The target is adenylyl-sulfate kinase: MGRSAGFILWLTGLSGAGKSTLSRALRAHLASSMPVEVLDGDEVRTWLSRGLGFTREDREENVRRIGHVARLLAKHGVGVIAAAISPYASSRAEVRRLAEEAGIPFVEIYVQAPLDVLIARDVKGLYKKALAGELAHFTGVSDPYEAPDAPDVTVHSDVDTVEAGLWRVLETLRKRGLLDAAAAA

The starting binder is: RRADIEEWFEKGSRLFQIFLLLAERFGDPDLAEDLRDFAEENGGDYEELVEAFLEYLEERRRR

A model of the two together, with the target as the first chain:
């Protein structure tokens, strides 16, 4: 007896860029046709990644742990939506490599918005605190973000609606044969 | 060990929920090996958690 193949959708991007919003839209769309699990980089710090901070080493370890759970889930037929800043290109490349070596489809989704737009929006006040020096290791302010060179999908959250971004991701999944016809609609 | 399992259940551990989903929904014969590999790669408390979970599953299945 075979099981449906799982996959990993990996959302990368700066804080506030819209990863959580797009993740929820993807889960809502896909859950009617397959098992789906969301691995949110902030939430996993309350269970999977307890004790990890925001140094480079801790962020790399957080990404590695998320990638491992994602591969475990996807190996067993789950559609995984991982959403983490994941600022270092080498960390994302390692997660992709391990997934692909295990035969698991990996789709990198860059959720992009210009930094000045994110700073102006600053809904939670985190950018203000980071710019004032009140937060250490804040990606995009005091720490680097290495944008993907060749993401599988780019979603421009400053101009795209959530629906448009969702559709762009789903179109990519359909073209890769990762959706059945009903889920693609 | 059993006290640890009860604590994980009471706290609603998300990792426990993921393991349970894999065990109950999919029933994959390779699951125990995959969970042990996960624990070996991540060390520490994960080894205890995985072995406690696998023991819990075995006890459930004796019925």

All structures and binding outcomes here are computational predictions, not measurements.

The first design is F26M+F38A. The binder's Phe26, in helix 2, rests against the target's Pro35, His76 and Val78, while its Phe38, in helix 3, covers target His68 and Val69. With this pair, predicted binding weakens sharply, and the starting binder remains the incumbent. No reliable pose emerges. Losing aromatic packing is a plausible cause, but either mutation could be responsible.

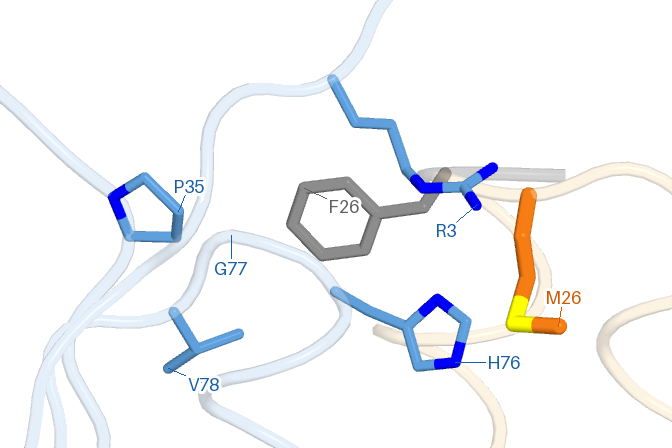
F26M near target Pro35, His76 and Val78, with the old side chain gray, the new one orange and target residues blue. Here and below, any dashes link polar atoms that lie close in one sampled model; the text follows the consensus of the predictions, so the two can differ.

D34E lengthens a helix 3 aspartate that touches target Leu72, forms a salt bridge with Lys75 and hydrogen-bonds to His76. With D34E, the binder is predicted to grip the target far worse. It can no longer be placed with confidence. Since the charge is unchanged, the reach of the carboxylate probably matters.

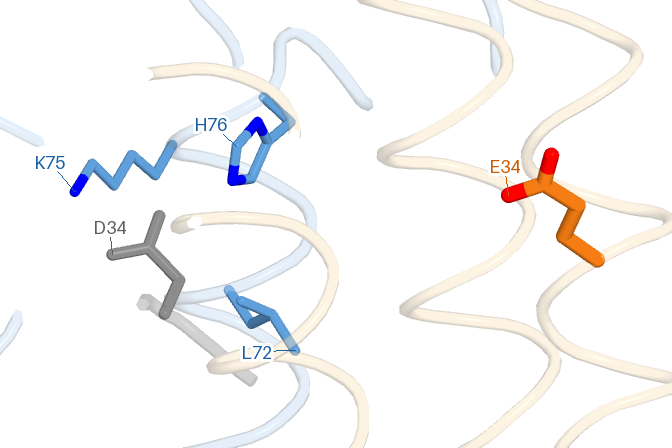
D34E laid onto the incumbent's pose, beside target Leu72, Lys75 and His76.

D34W puts an indole in place of that same aspartate, next to target Leu72, Lys75 and His76. This mutation yields a far looser binder in the prediction. Again there is no trustworthy pose, but alongside the glutamate result it suggests a site that takes poorly to larger side chains.

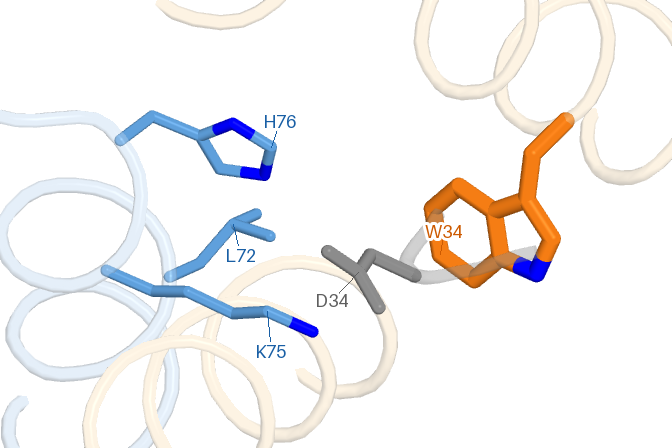
D34W superposed on the incumbent's pose, with target Leu72, Lys75 and His76.

F19V+N42S shrinks two binder residues: Phe19 in helix 2, which only grazes target Leu72, and Asn42 in helix 3, which hydrogen-bonds to target Arg64 and His68. With these mutations, computed binding falls steeply. The pose is too uncertain to read. Serine may be too short to reach asparagine's partners, or Phe19 may support the binder's own fold.

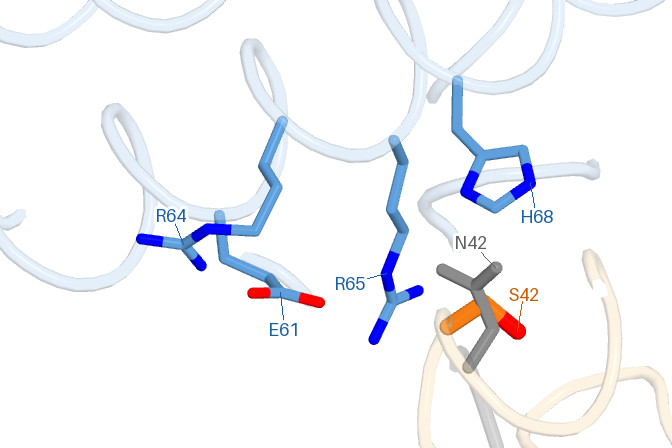
N42S beside target Glu61, Arg64, Arg65 and His68.

K11D+F26A reverses the charge of the binder's Lys11, a loop residue with no lasting target contact, and removes the ring that lies against target Pro35, His76 and Val78. With both, the binder is expected to grip better, and it becomes the incumbent. Asp11 forms a salt bridge with target Arg50, and Ala26 still touches target His76. Binder Ile18 now reaches target Val69, and binder Arg25 gains a backbone hydrogen bond with target Arg3, though their positive charges come close. The new ion pair may explain the gain, but neither mutation is tested alone. Evidently the ring at position 26 is dispensable here.

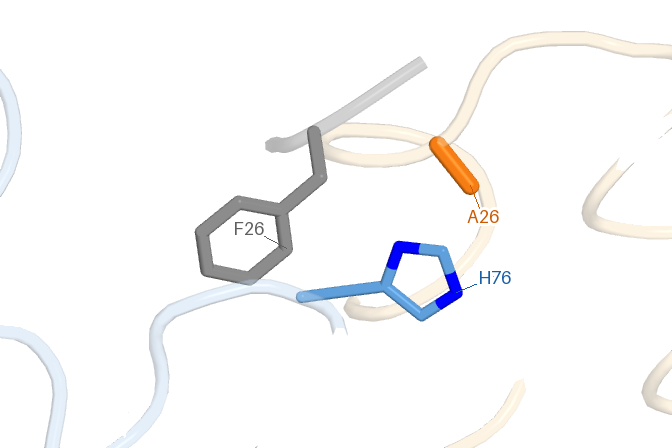
F26A beside target His76, with the previous binder laid onto the new pose.

N42F trades the binder's hydrogen bonds to target Arg64 and His68 for a phenyl ring. Applied to the incumbent, it yields a tighter predicted binder and is carried forward. Phe42 lies against target Leu48, Arg65 and His68. Packing shifts elsewhere too: binder Phe19 and Leu31 meet target Leu72 and His76, respectively, as binder Leu22 leaves them. Covering the leucine and the aliphatic part of the arginine is probably worth more than surface hydrogen bonds, for which water competes.

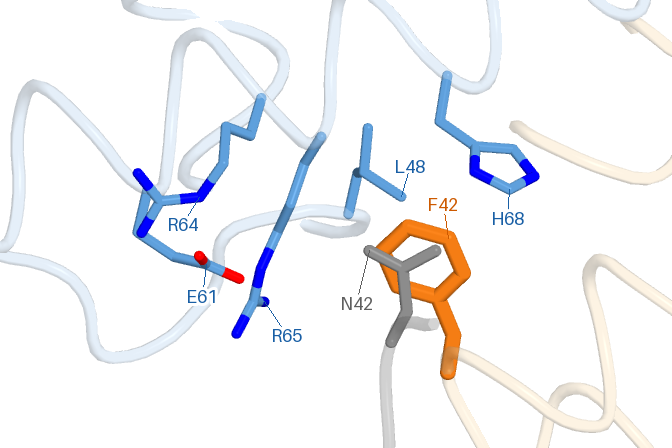
N42F among target Leu48, Arg64, Arg65 and His68.

D34Q+F42W neutralizes the aspartate paired with target Lys75 and enlarges the ring that sits on target Leu48, Arg65 and His68. With this combination, modelled binding weakens. Gln34 still touches target Lys75 and hydrogen-bonds to His76, but the salt bridge is gone. Trp42 gives up target Leu48, adds Glu61 and Arg64, and hydrogen-bonds to His68. Either the missing charge or the ring's more polar surroundings could account for the loss.

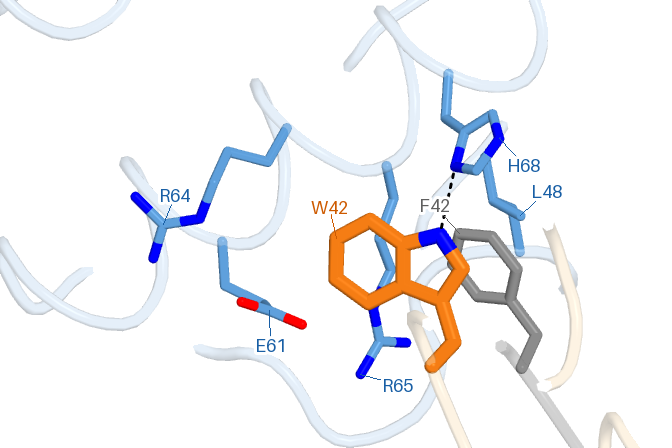
F42W with target Leu48, Glu61, Arg64, Arg65 and His68.

L21I moves the branch point of a helix 2 leucine that contacts target Glu37 and Val78. With L21I, the binder's predicted grip is worse. Ile21 keeps target Glu37 but misses Val78, and among other rearrangements binder Phe38 loses target Val69. The two side chains are similarly hydrophobic, so shape is the likely explanation.

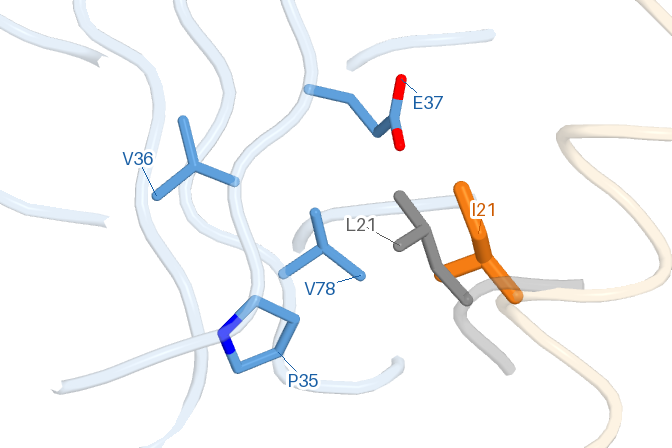
L21I near target Pro35, Val36, Glu37 and Val78.

R14V+Y46L replaces two polar groups with hydrocarbon. The binder's Arg14, in helix 2, forms salt bridges with target Glu37 and Glu43, hydrogen-bonds to the Val38 backbone and leans on Trp47. Binder Tyr46, in helix 4, hydrogen-bonds to the backbone of that tryptophan. The pair yields a much looser binder in the computation. The pose shifts, Val14 retains only target Trp47, and Leu46 makes no consistent contact. The lost polar interactions probably help fix the binder's orientation, though their contributions cannot be separated.

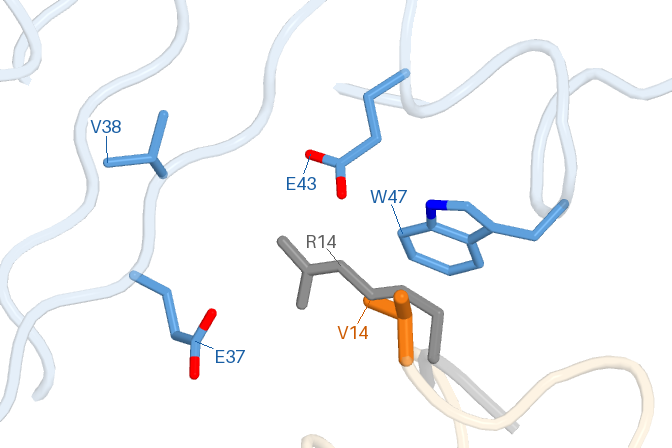
R14V with target Glu37, Val38, Glu43 and Trp47.

G12R+F38M adds a side chain at the binder's Gly12, a loop residue with no stable target contact, and replaces the ring now touching target Leu48, His68, Val69 and Leu72. With these mutations, predicted binding improves, and this design becomes the incumbent. Arg12 lies along target Trp47 and Arg50, despite the latter's like charge, while Met38 keeps only target His68. The salt bridge from binder Asp11 to target Arg50 is re-established and may offset the repulsion. New packing on the tryptophan could drive the gain, but so could methionine's flexibility.

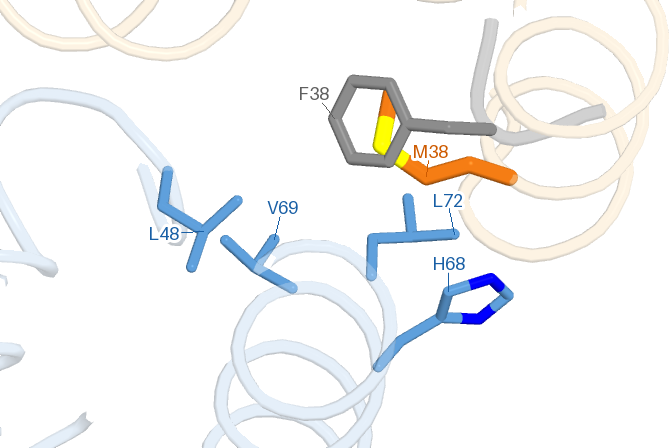
F38M beside target Leu48, His68, Val69 and Leu72.

R14K+E58R swaps the arginine engaging target Glu37, Val38, Glu43 and Trp47 for lysine, and reverses a helix 4 charge outside the interface. With both, the binder is predicted to grip about the same, so the incumbent stays. Lys14 keeps the salt bridge to target Glu37 and the contact with Trp47, but loses Glu43 and Val38. Arg58 finds no target partner. A long cation at position 14 appears sufficient, even without arginine's full network.

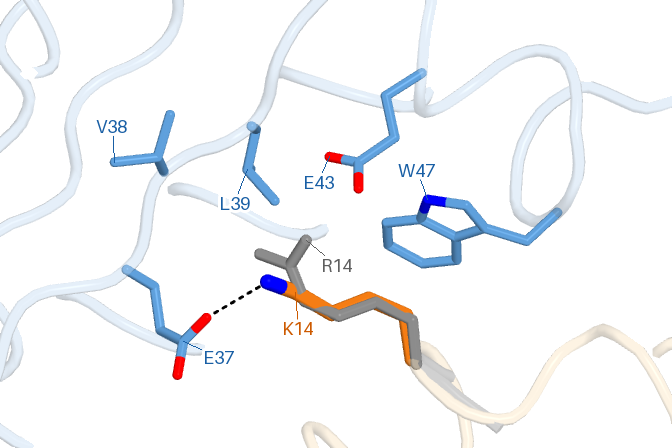
R14K with target Glu37, Val38, Glu43 and Trp47.

W8R+E47P changes the binder's Trp8 in helix 1 and its Glu47 in helix 4, neither in regular contact with the target. The pair yields a binder computed to be roughly equivalent to the incumbent and is not kept. The new residues also stay off the target, which probably explains why such drastic substitutions are tolerated.

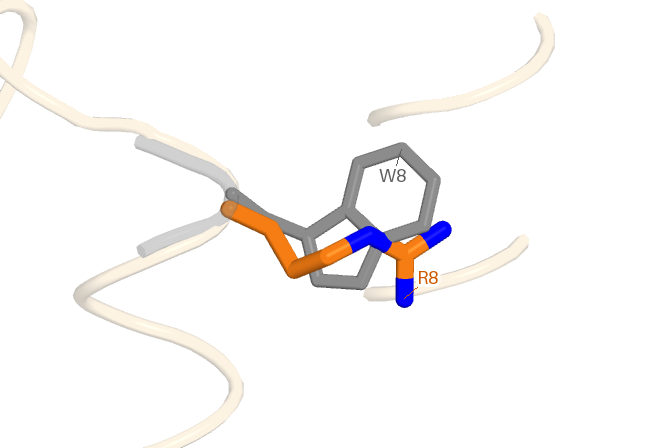
W8R, with no target residue near enough to draw.

Q17E+I18V alters neighbors in helix 2. Gln17 has no persistent target contact, whereas Ile18 nestles against target Trp47, Val69 and Leu73. With these mutations, predicted binding holds steady, and the incumbent is retained. Glu17 remains unengaged, Val18 keeps target Trp47 and Leu73, and binder Leu21 also reaches that leucine. The patch seems to accept a slightly smaller hydrophobic residue.

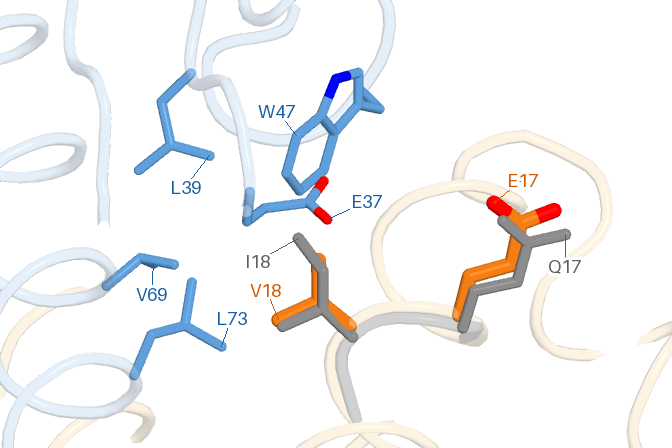
Q17E+I18V near target Trp47, Val69 and Leu73.

L22P puts proline into helix 2, replacing a leucine that sits against target Leu72 and Leu73. With L22P, the binder's modelled grip is far worse. Pro22 touches target His76 instead, and although binder Phe19 takes over the leucines, binder Asp11 loses its salt bridge to target Arg50 and binder Arg12 leaves target Trp47. Proline lacks the amide hydrogen a helix needs, so these distant changes suggest a distorted helix.

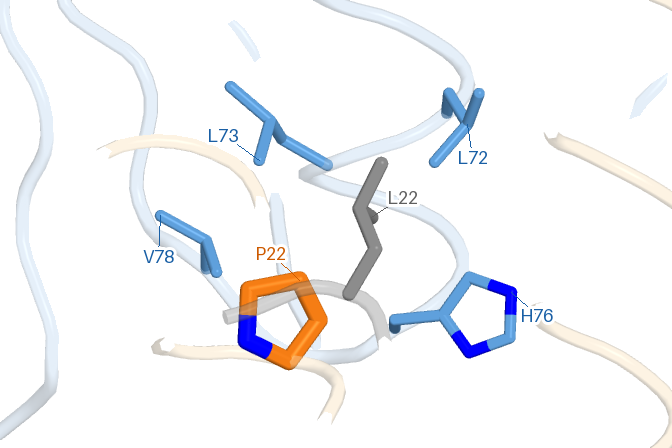
L22P beside target Leu72, Leu73, His76 and Val78.

I18T+A26V introduces a hydroxyl where isoleucine meets target Trp47, Val69 and Leu73, and enlarges the alanine touching target His76. Together they yield a looser predicted binder. Thr18 only brushes target Trp47 and Val69, Val26 stays on target His76, and binder Tyr46 loses its packing against target Leu48. Because the similarly sized valine is tolerated at position 18, polarity in a hydrophobic patch is the likelier cause, though A26V may contribute.

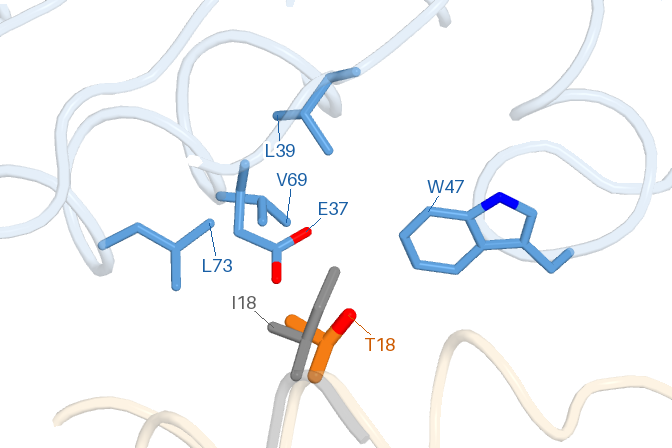
I18T with target Trp47, Val69 and Leu73.

R14I+E41D removes the cation paired with target Glu37 and Glu43 and shortens a helix 3 glutamate resting on target His68. With this pair, computed binding weakens greatly. Ile14 touches target Leu39, Glu43 and Trp47 but cannot form salt bridges, and binder Asp11 loses its own to target Arg50. Asp41 keeps target His68 and adds a hydrogen bond to it, so suspicion falls mainly on the missing positive charge.

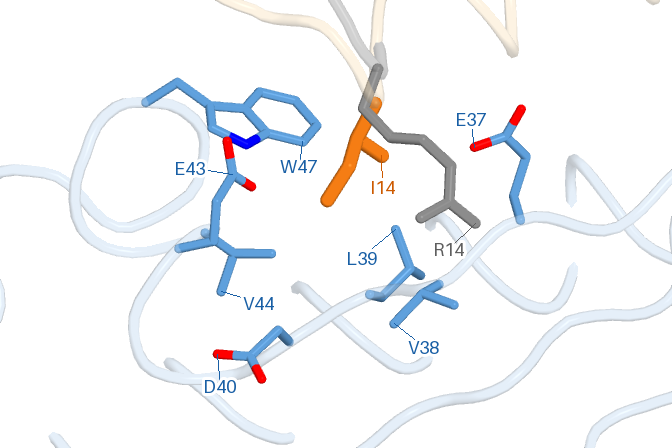
R14I near target Glu37, Leu39, Glu43 and Trp47, with the incumbent laid onto the new pose.

D34I substitutes a hydrophobic residue for the aspartate, which in this incumbent touches target Leu72 and pairs with Lys75. With D34I, the binder is expected to grip worse. Ile34 preserves the leucine contact but forfeits the salt bridge. Taken with the glutamate, tryptophan and glutamine designs, this suggests that the position needs both negative charge and a short side chain.

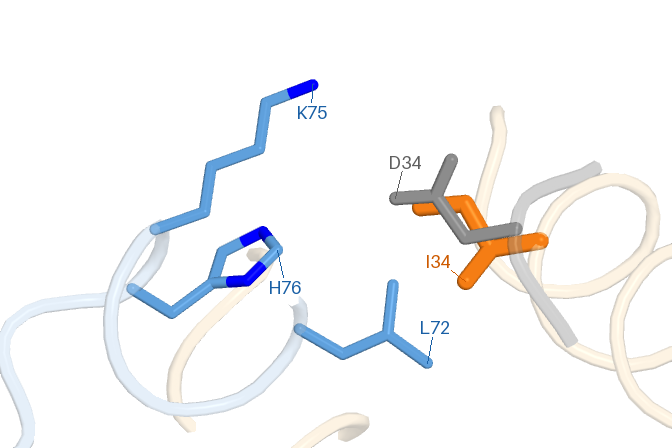
D34I beside target Leu72, Lys75 and His76.

R14F+R25W makes two helix 2 arginines aromatic. Arg14 engages target Glu37, Val38, Glu43 and Trp47, while Arg25 lies against target His76, hydrogen-bonds to its backbone and sits close to target Arg3. These mutations yield a far looser binder in the prediction. There is no dependable pose from which to read a cause. The result fits the other designs lacking a cation at position 14, although each carries a second mutation.

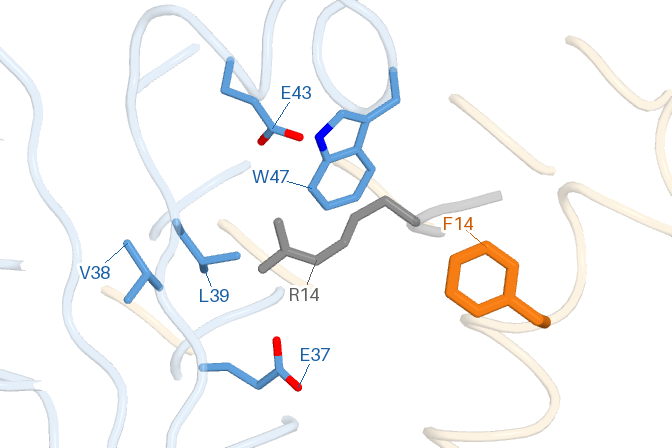
R14F laid onto the incumbent's pose, with target Glu37, Val38, Glu43 and Trp47.

The best design overall is K11D+G12R+F26A+F38M+N42F, which has a confidently modelled interface and is predicted to bind far better than the starting binder.

Its sequence is: RRADIEEWFEDRSRLFQIFLLLAERAGDPDLAEDLRDMAEEFGGDYEELVEAFLEYLEERRRR

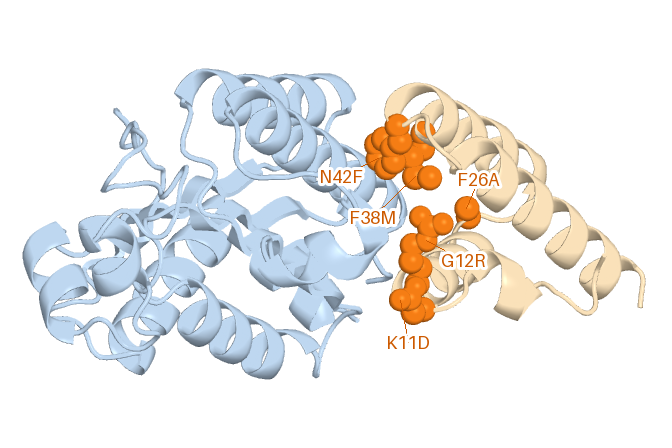
The final complex, with the target pale blue, the binder pale orange and side chains that differ from the start as orange spheres.

Against this target, the predictions favor a hydrophobic helical face bordered by complementary charges. On binder helix 2, Leu15, Ile18 and Leu22 cover the patch formed by target Trp47, Val69, Leu72 and Leu73. Valine appears acceptable at position 18, while position 21 prefers leucine to isoleucine. On helix 3, phenylalanine at position 42, against target Leu48, Arg65, His68 and Val69, is the one gain traceable to a single mutation.

Around that core, the predictions favor a long cation at binder position 14, facing target Glu37 and Glu43, and aspartate specifically at position 34, facing target Lys75. They also support binder Asp11 and Arg12 near target Arg50, accompanied by Ala26 and Met38 in the binder, though these are supported only as the pairs in which they arrive. Binder positions 8, 17, 47 and 58 lie off the interface and seem permissive. The changes to avoid, on this computed evidence, are proline at position 22 and a longer or uncharged residue at 34, and probably also an uncharged residue at 14 or a polar one at 18.